# An antibody against the B5 domain of a phenylalanine–tRNA ligase

How does an antibody grip a surface where acids and bases sit side by side? A charge that suits one residue may repel its neighbour, and any charge we bury must give up water. That is the problem posed by our target, the B5 domain of the phenylalanine–tRNA ligase beta subunit from Helicobacter hepaticus.

Here is the target: IDEITIKTTFKAINQIIGIELDKEEIATILKRLNFKLDATCDENFFMVTVPNYRHDIQSIQDVAEEVLRIYGIDNVSS

And here is our starting antibody Fv: VH: QVQLVQSGAEVKKPGASVKVSCKAFGYNFTIGYIHWVRQAPGQGLEWVGWIDIRSGITNYAQKFQGRVTMTRDTSISTAYMELSRLRSDDTAVYYCARLNVLEDAFDIWGQGTMVTVSS VL: DIQMTQSPSSVSASVGDRVTIACRASESIGNWLNWYQQRPGKAPQLLIYAASRLQSGVPSRFSGSGSGTDFTLTINSLQPEDFATYYCQQLDNIPATFGGGTKLEIK

In silico complex, binder last:
Amino acid sequence: IDEITIKTTFKAINQIIGIELDKEEIATILKRLNFKLDATCDENFFMVTVPNYRHDIQSIQDVAEEVLRIYGIDNVSS
Amino acid sequence: QVQLVQSGAEVKKPGASVKVSCKAFGYNFTIGYIHWVRQAPGQGLEWVGWIDIRSGITNYAQKFQGRVTMTRDTSISTAYMELSRLRSDDTAVYYCARLNVLEDAFDIWGQGTMVTVSS
Amino acid sequence: DIQMTQSPSSVSASVGDRVTIACRASESIGNWLNWYQQRPGKAPQLLIYAASRLQSGVPSRFSGSGSGTDFTLTINSLQPEDFATYYCQQLDNIPATFGGGTKLEIK
């Protein structure tokens, strides 16, 4: 099963989730979930590679929902 | 300026435990990762594990699983690594390092803490 | 685990020389290869990330290249302060792994 790569922006993720998270927070969450991030080429967009066992992640909406889910868990437990 | 400052050198006997601290200055220590890397005298670098500062979730290299515990206290911007059941081949300098999550690299390192294990 | 092999293990060179150091990964790591410099008695310092990107504050005489499995660090016009050991490192997959190091000695 091939890994998929989604091109997105940090701002687009924030628009979907309705919260203004900084780049570092979004990236920290995604890396905890084993997503691979390439933000080194452009300040405004990044490429996210989805682990091939996550067949449920196909779009930016799916990525953003994962960010929101983890952010919610982090804020309930703290 | 951004820096990580570690606790001082330790001398321990086999079977003891050591806890090394790593205090962060100059950046937001409420998110991100701290990695720990060690270096035996005259040897290369060996990864020990990481801690996610916000959640406290950890990931340890297999050879340290069961002997290492990484924690943090965000109220004092400090990460900790505790290694138990020490043996002579644990003698090394232990470094903490900040992961720059956008570069995927260790952009800031602590000065290192020498841990000597001798009978 | 991904094994990182560096060569040479040591090199002697003069100030002004061009030096190259090789690093090979046991499987493809894309461009997720970092280079660190460690001066004697000091912590490592990041030089290059993402195979070829220069860390802020690092002199332009340092450069990196490569992708996949084969990577090179180049130092153009070697300076006395470049006497150090150099390590490559992958962080594409956990556990993070380092090359064995290349000690650069100044003649």

Numbering runs sequentially along each chain, without an antibody scheme. All structures and outcomes are computed, with binding judged by a predicted score and never measured at the bench.

At the start, the heavy chain faces mainly a target helix carrying Glu24, Glu25, Thr28, Lys31 and Arg32. The light chain covers target Lys36 through Thr40. We build each mutant on the best design so far and compare it with that design.

## Heavy L99E

We begin in CDR-H3 with heavy L99E, which is inferior by the score. The leucine rests against target Lys31, so you might expect glutamate to form a salt bridge. But the mutant has no reliable pose, leaving us without contacts to explain the result. We keep the starting design.

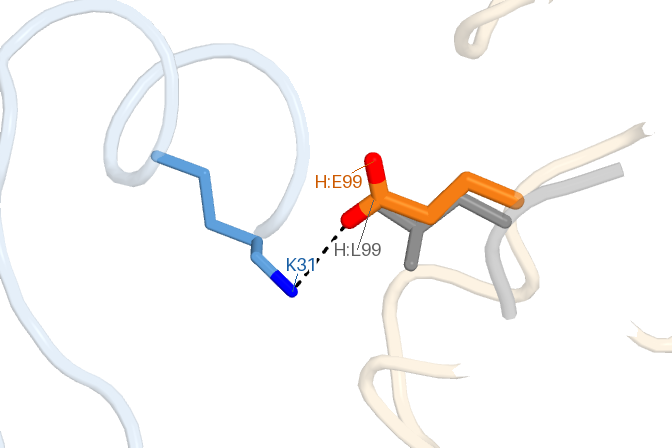
Heavy L99E is shown with the old side chain in gray, the new one in orange and target Lys31 in blue. In every panel, a dashed line is a polar contact in that particular model; a bond that most other predictions lack is treated as absent in the text.

## Heavy I31E

Heavy I31E, in CDR-H1, scores as far inferior. The isoleucine lies against target Glu24 and Glu25. A third acid there would plausibly be repelled, although the mutant's placement is too uncertain to show it. Isoleucine stays.

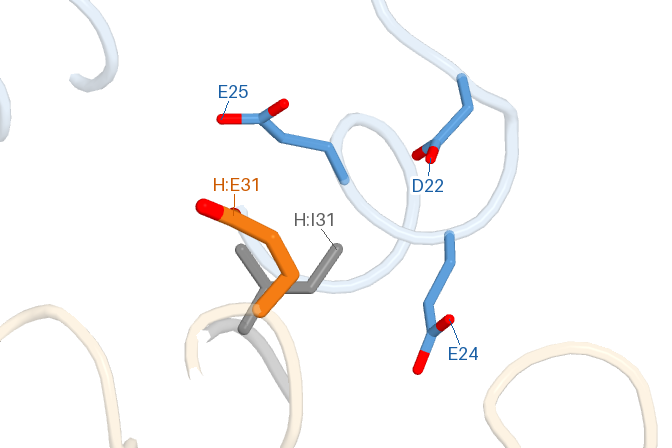
Heavy I31E is laid onto the earlier design's pose, beside target Asp22, Glu24 and Glu25.

## Heavy D104N

Back in CDR-H3, heavy D104N is superior by the score, and we carry it forward. A salt bridge to target Lys31 becomes a hydrogen bond, and heavy Val101 loses its contact with that lysine. Perhaps the neutral amide keeps a polar partnership while costing less to withdraw from water.

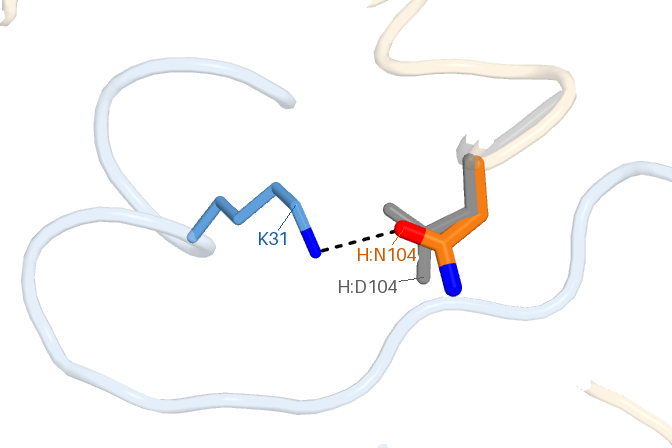
Heavy D104N appears next to target Lys31.

## Heavy I57P and N104D

Now we pair heavy I57P, in CDR-H2, with the reversal N104D, and the result is far inferior. Beforehand, heavy Ile57 grazes target Arg32 and heavy Asn104 hydrogen-bonds to target Lys31; afterwards, no dependable pose emerges. The reversal undoes a gain, and proline may also strain the backbone. We keep neither.

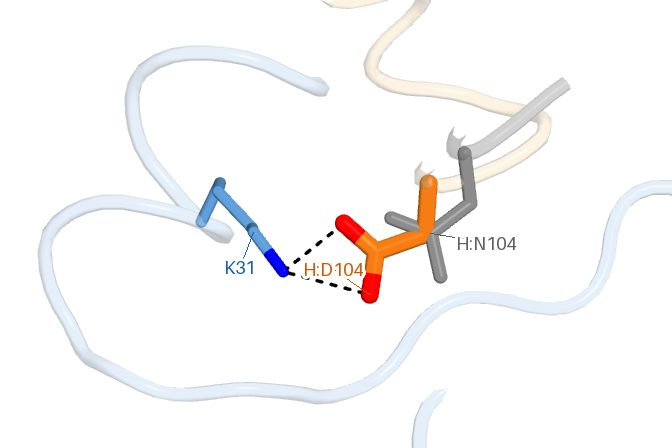
Heavy N104D is drawn with target Lys31.

## Heavy Y33F

The score rates heavy Y33F, in CDR-H1, superior, making this the best design so far. Tyrosine hydrogen-bonds to the backbone of target Thr28 and Arg32 while touching Thr28 and Lys31. Phenylalanine gives up those bonds and lies against all three residues. The ring, it seems, matters more than the hydroxyl.

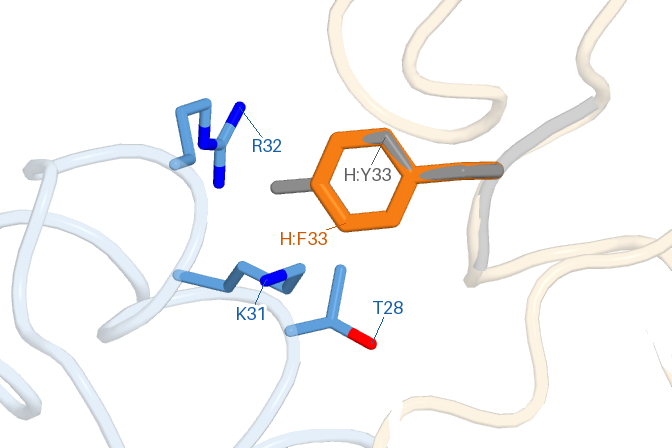
Heavy Y33F sits among target Thr28, Lys31 and Arg32.

## Heavy R54Y and L102Y

Together, heavy R54Y and L102Y are far inferior, and we discard both. In CDR-H2, Arg54 pairs with target Glu25 and touches Asp74, whereas tyrosine finds no lasting partner. In CDR-H3, the other tyrosine still meets target Phe10 but trades Lys23 for Leu37 and Ala39. The pose shifts, taking heavy Val101 off target Glu24 and Ala27. This mutant alone cannot apportion the blame.

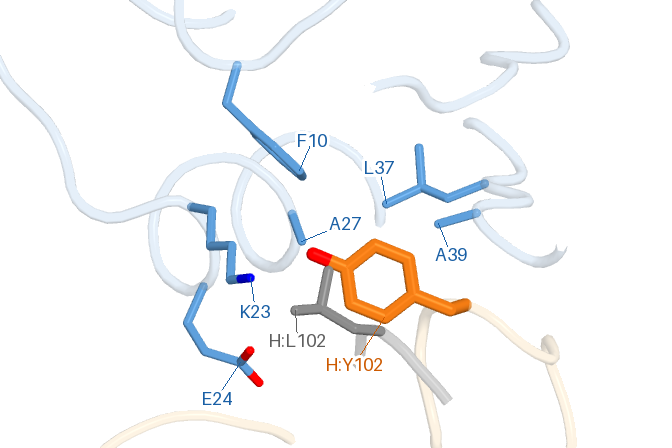
Heavy L102Y is shown with target residues including Phe10, Lys23, Leu37 and Ala39.

## Heavy R54Y

What about heavy R54Y alone? It too is far inferior by the score, and the antibody cannot be placed with confidence. This mutation is enough for a large loss, probably because it removes the salt bridge to target Glu25. Arginine stays.

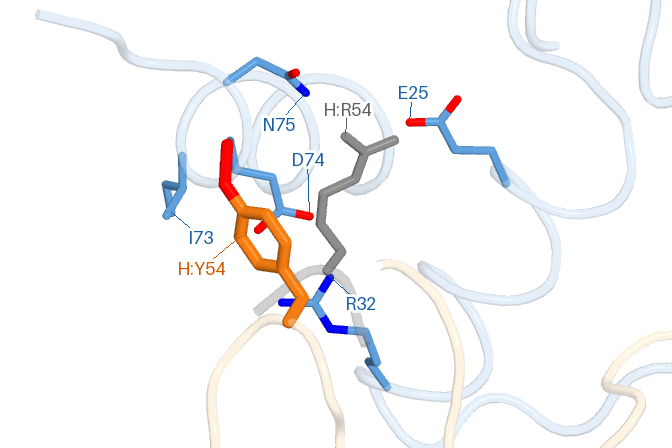
Heavy R54Y appears with target residues including Glu25, Arg32 and Asp74.

## Heavy S55A and L99E

Combining heavy S55A and L99E gives a superior score, and we adopt both. In CDR-H2, serine only brushes target Arg32 and Asp74, while alanine settles against that arginine. Heavy Glu99 replaces leucine's packing with a salt bridge to target Lys31, which also gains a hydrogen bond to the backbone of heavy Val101. Heavy Leu102 picks up target Glu24, and heavy Phe33 leaves target Arg32.

Remember that L99E alone is inferior in the starting design. Its surroundings now differ at heavy positions 33, 55 and 104, so context may matter, but we cannot credit either mutation separately.

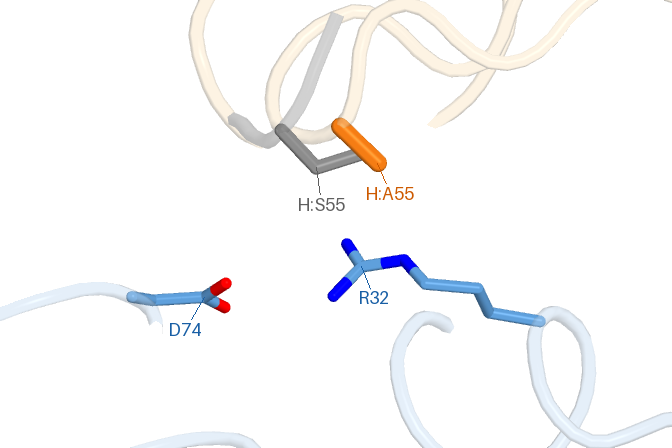
Heavy S55A is drawn beside target Arg32 and Asp74.

## Heavy L102E

Heavy L102E comes out far inferior. Leucine leans on target Lys23 and Glu24, whereas glutamate only skims target Lys23, Ala39 and Thr40. Charged residues have hydrocarbon stems, and leucine probably suits those better than a carboxylate does. We retain it.

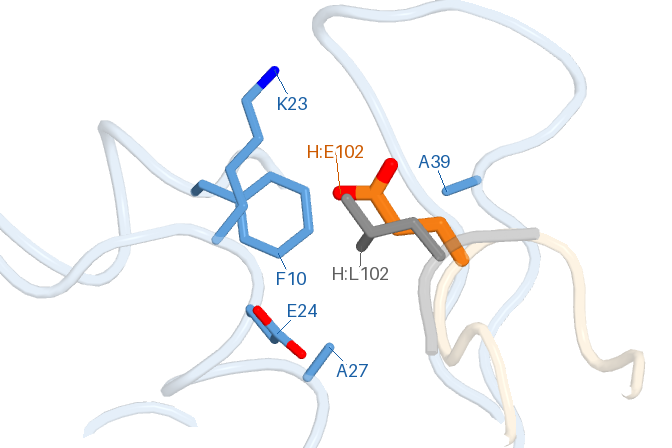
Heavy L102E is seen with target Phe10, Lys23, Glu24, Ala27 and Ala39.

## Heavy F33H

By the score, heavy F33H is far inferior. Where phenylalanine covers target Thr28 and Lys31, histidine scarcely reaches Thr28, and heavy Asp52 stops packing against target Arg32. A smaller, more polar ring apparently fills this space poorly, so phenylalanine remains.

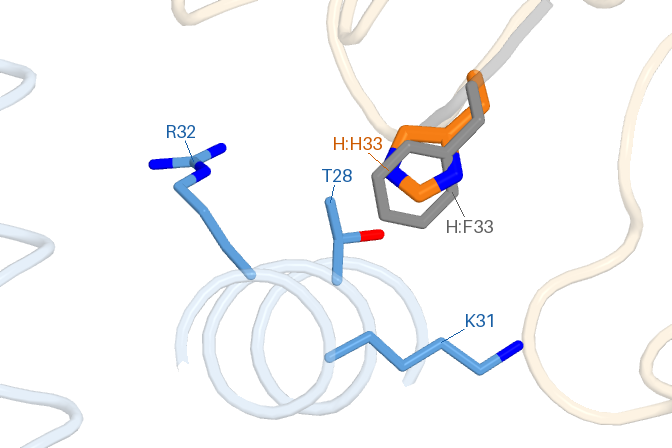
Heavy F33H faces target Thr28, Lys31 and Arg32.

## Heavy I57A and V101E

The mutant carrying heavy I57A and V101E is far inferior, and we set it aside. Heavy Ile57 by now rests on target Arg32, and heavy Val101, in CDR-H3, on target Glu24, Ala27 and Lys31. Trimming the first or putting an acid near target Glu24 could each hurt, but there is no trustworthy pose to inspect.

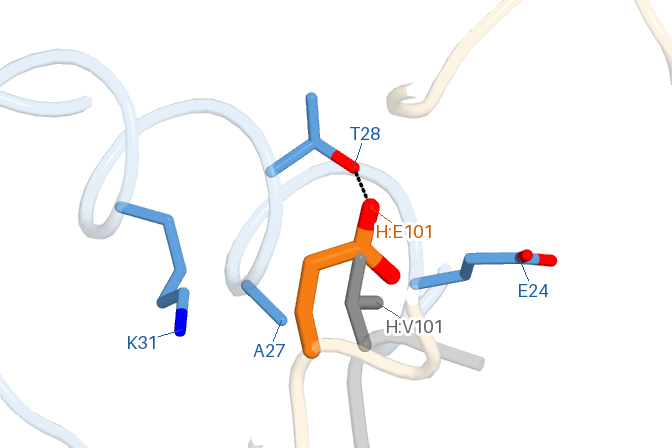
Heavy V101E is shown with target Glu24, Ala27, Thr28 and Lys31.

## Heavy N104P and light R53G

Heavy N104P with light R53G also proves far inferior. Proline hardly meets target Lys31, asparagine's hydrogen-bond partner. In CDR-L2, glycine loses arginine's hydrogen bond to the backbone of target Thr40. Either loss could contribute, and neither mutation goes forward.

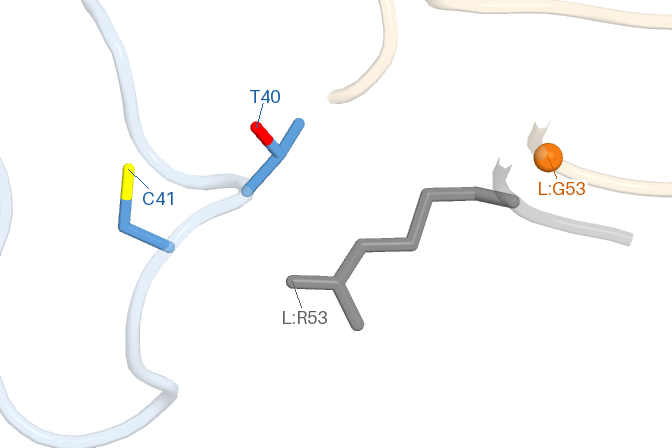
Light R53G appears beside target Thr40 and Cys41.

## Light W32R and D92S

Light W32R and D92S together are superior by the score, and both join the best design so far. In CDR-L1, tryptophan lies on target Asp38 and Thr40; arginine forms a salt bridge with Asp38 and presses against target Lys36 despite their like charges. In CDR-L3, serine gives up aspartate's salt bridge to that lysine. Heavy Leu102 also regains target Phe10. The new ion pair may outweigh the old, but the gain belongs to the mutations jointly.

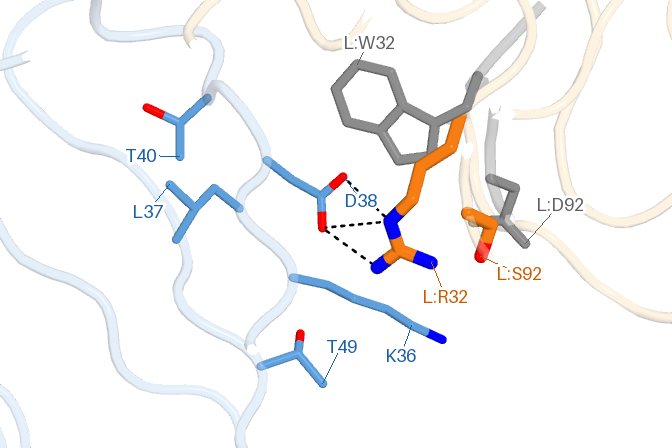
Light W32R and D92S are drawn with target Lys36, Leu37, Asp38, Thr40 and Thr49.

## Heavy G32D

In CDR-H1, heavy G32D gives a far inferior score. Glycine just grazes target Thr28, and aspartate holds no stable contact. Meanwhile, heavy Ile31 loses target Glu25, and heavy Ala55 and Ile57 both lose target Arg32. That spread suggests the loop has little room for a charged side chain here. We keep glycine.

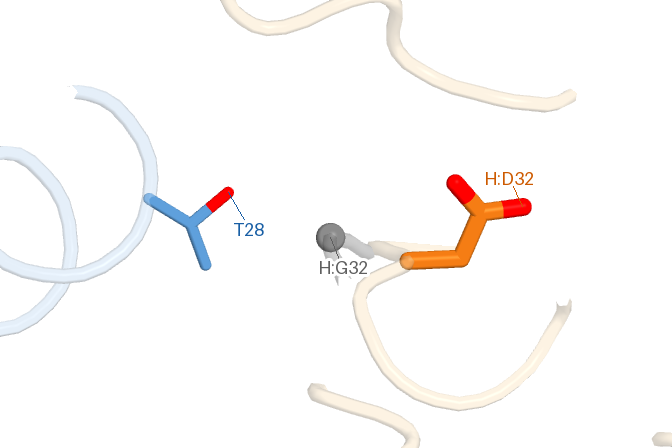
Heavy G32D is pictured near target Thr28.

## Heavy I57D and light S92D

Pairing heavy I57D with the reversal light S92D is inferior by the score, so we take neither. Heavy Asp57 loses isoleucine's contact with target Arg32. Light Asp92 restores the salt bridge to target Lys36, but light Asn93 loses its hydrogen bond to that lysine. Regaining an ion pair does not guarantee a better design.

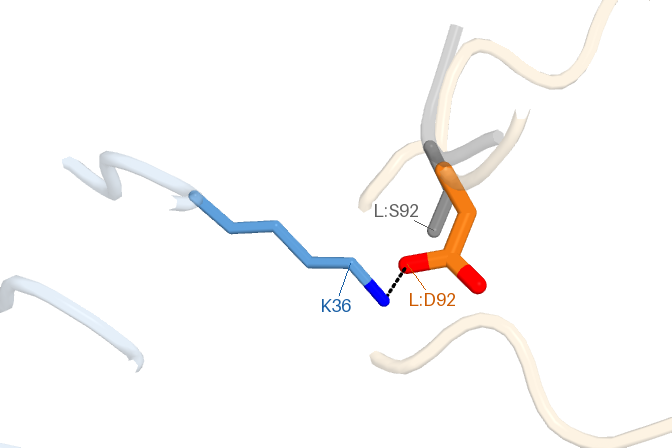
Light S92D is shown next to target Lys36.

## Light R32E

Reversing a charge with light R32E yields an inferior score. Glutamate removes the like-charge pairing with target Lys36, but it loses the packing there and the bridge to target Asp38, and only brushes Leu37. Light Tyr49 and Ala50 gain contacts with target Thr40, apparently without making up the difference. Arginine stays.

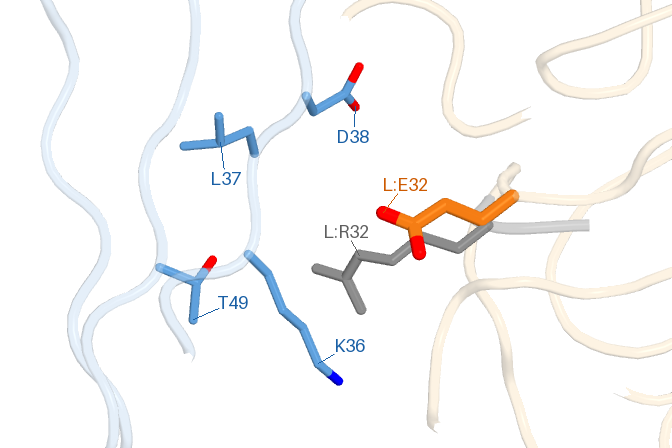
Light R32E appears with target Lys36, Leu37, Asp38 and Thr49.

## What this target wants from a binder

Our best design overall carries heavy Y33F, S55A, L99E and D104N, with light W32R and D92S. It is far superior to the start by the score, and its interface is predicted with confidence.

Here is its sequence: VH: QVQLVQSGAEVKKPGASVKVSCKAFGYNFTIGFIHWVRQAPGQGLEWVGWIDIRAGITNYAQKFQGRVTMTRDTSISTAYMELSRLRSDDTAVYYCARENVLENAFDIWGQGTMVTVSS VL: DIQMTQSPSSVSASVGDRVTIACRASESIGNRLNWYQQRPGKAPQLLIYAASRLQSGVPSRFSGSGSGTDFTLTINSLQPEDFATYYCQQLSNIPATFGGGTKLEIK

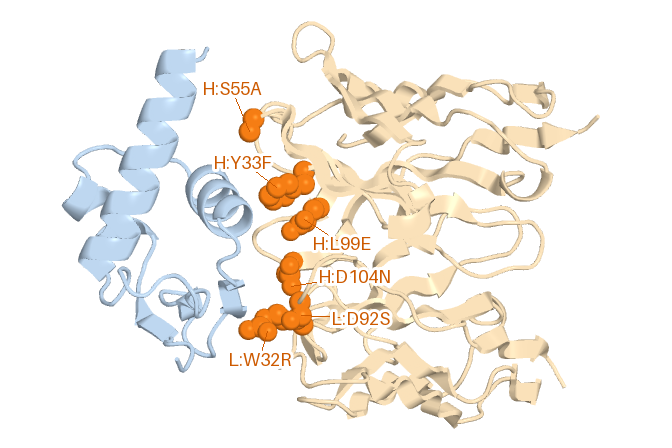
The whole final complex shows the target in pale blue and the binder in pale orange, with side chains that differ from the start as orange spheres.

So what should you take away? Along the target helix, the predictions favor nonpolar side chains, even against charged residues. Heavy Ile31, Val101 and Leu102 gather around target Glu24, heavy Phe33 covers target Thr28 and Lys31, and heavy Ala55 and Ile57 meet target Arg32.

Around that packing, the favored design places specific polar partners. Heavy Arg54 pairs with target Glu25, heavy Asp52 with target Arg32, and light Arg32 with target Asp38. Target Lys31 takes one acid and one amide, heavy Glu99 and Asn104. Light Arg53 and Asn93 add hydrogen bonds to the target's Thr40 backbone and Lys36, respectively. Several of these residues are tested only in pairs, and heavy Asp52 and light Asn93 are never varied.

The predictions argue against acids at heavy positions 31, 32 and 102, histidine at heavy 33 and tyrosine at heavy 54. With less certainty, since the evidence comes from double mutants, they also discourage replacing heavy Ile57, heavy Val101 or light Arg53, or putting proline at heavy 104. Above all, they favor keeping the packing intact and judging each charge together with its neighbours.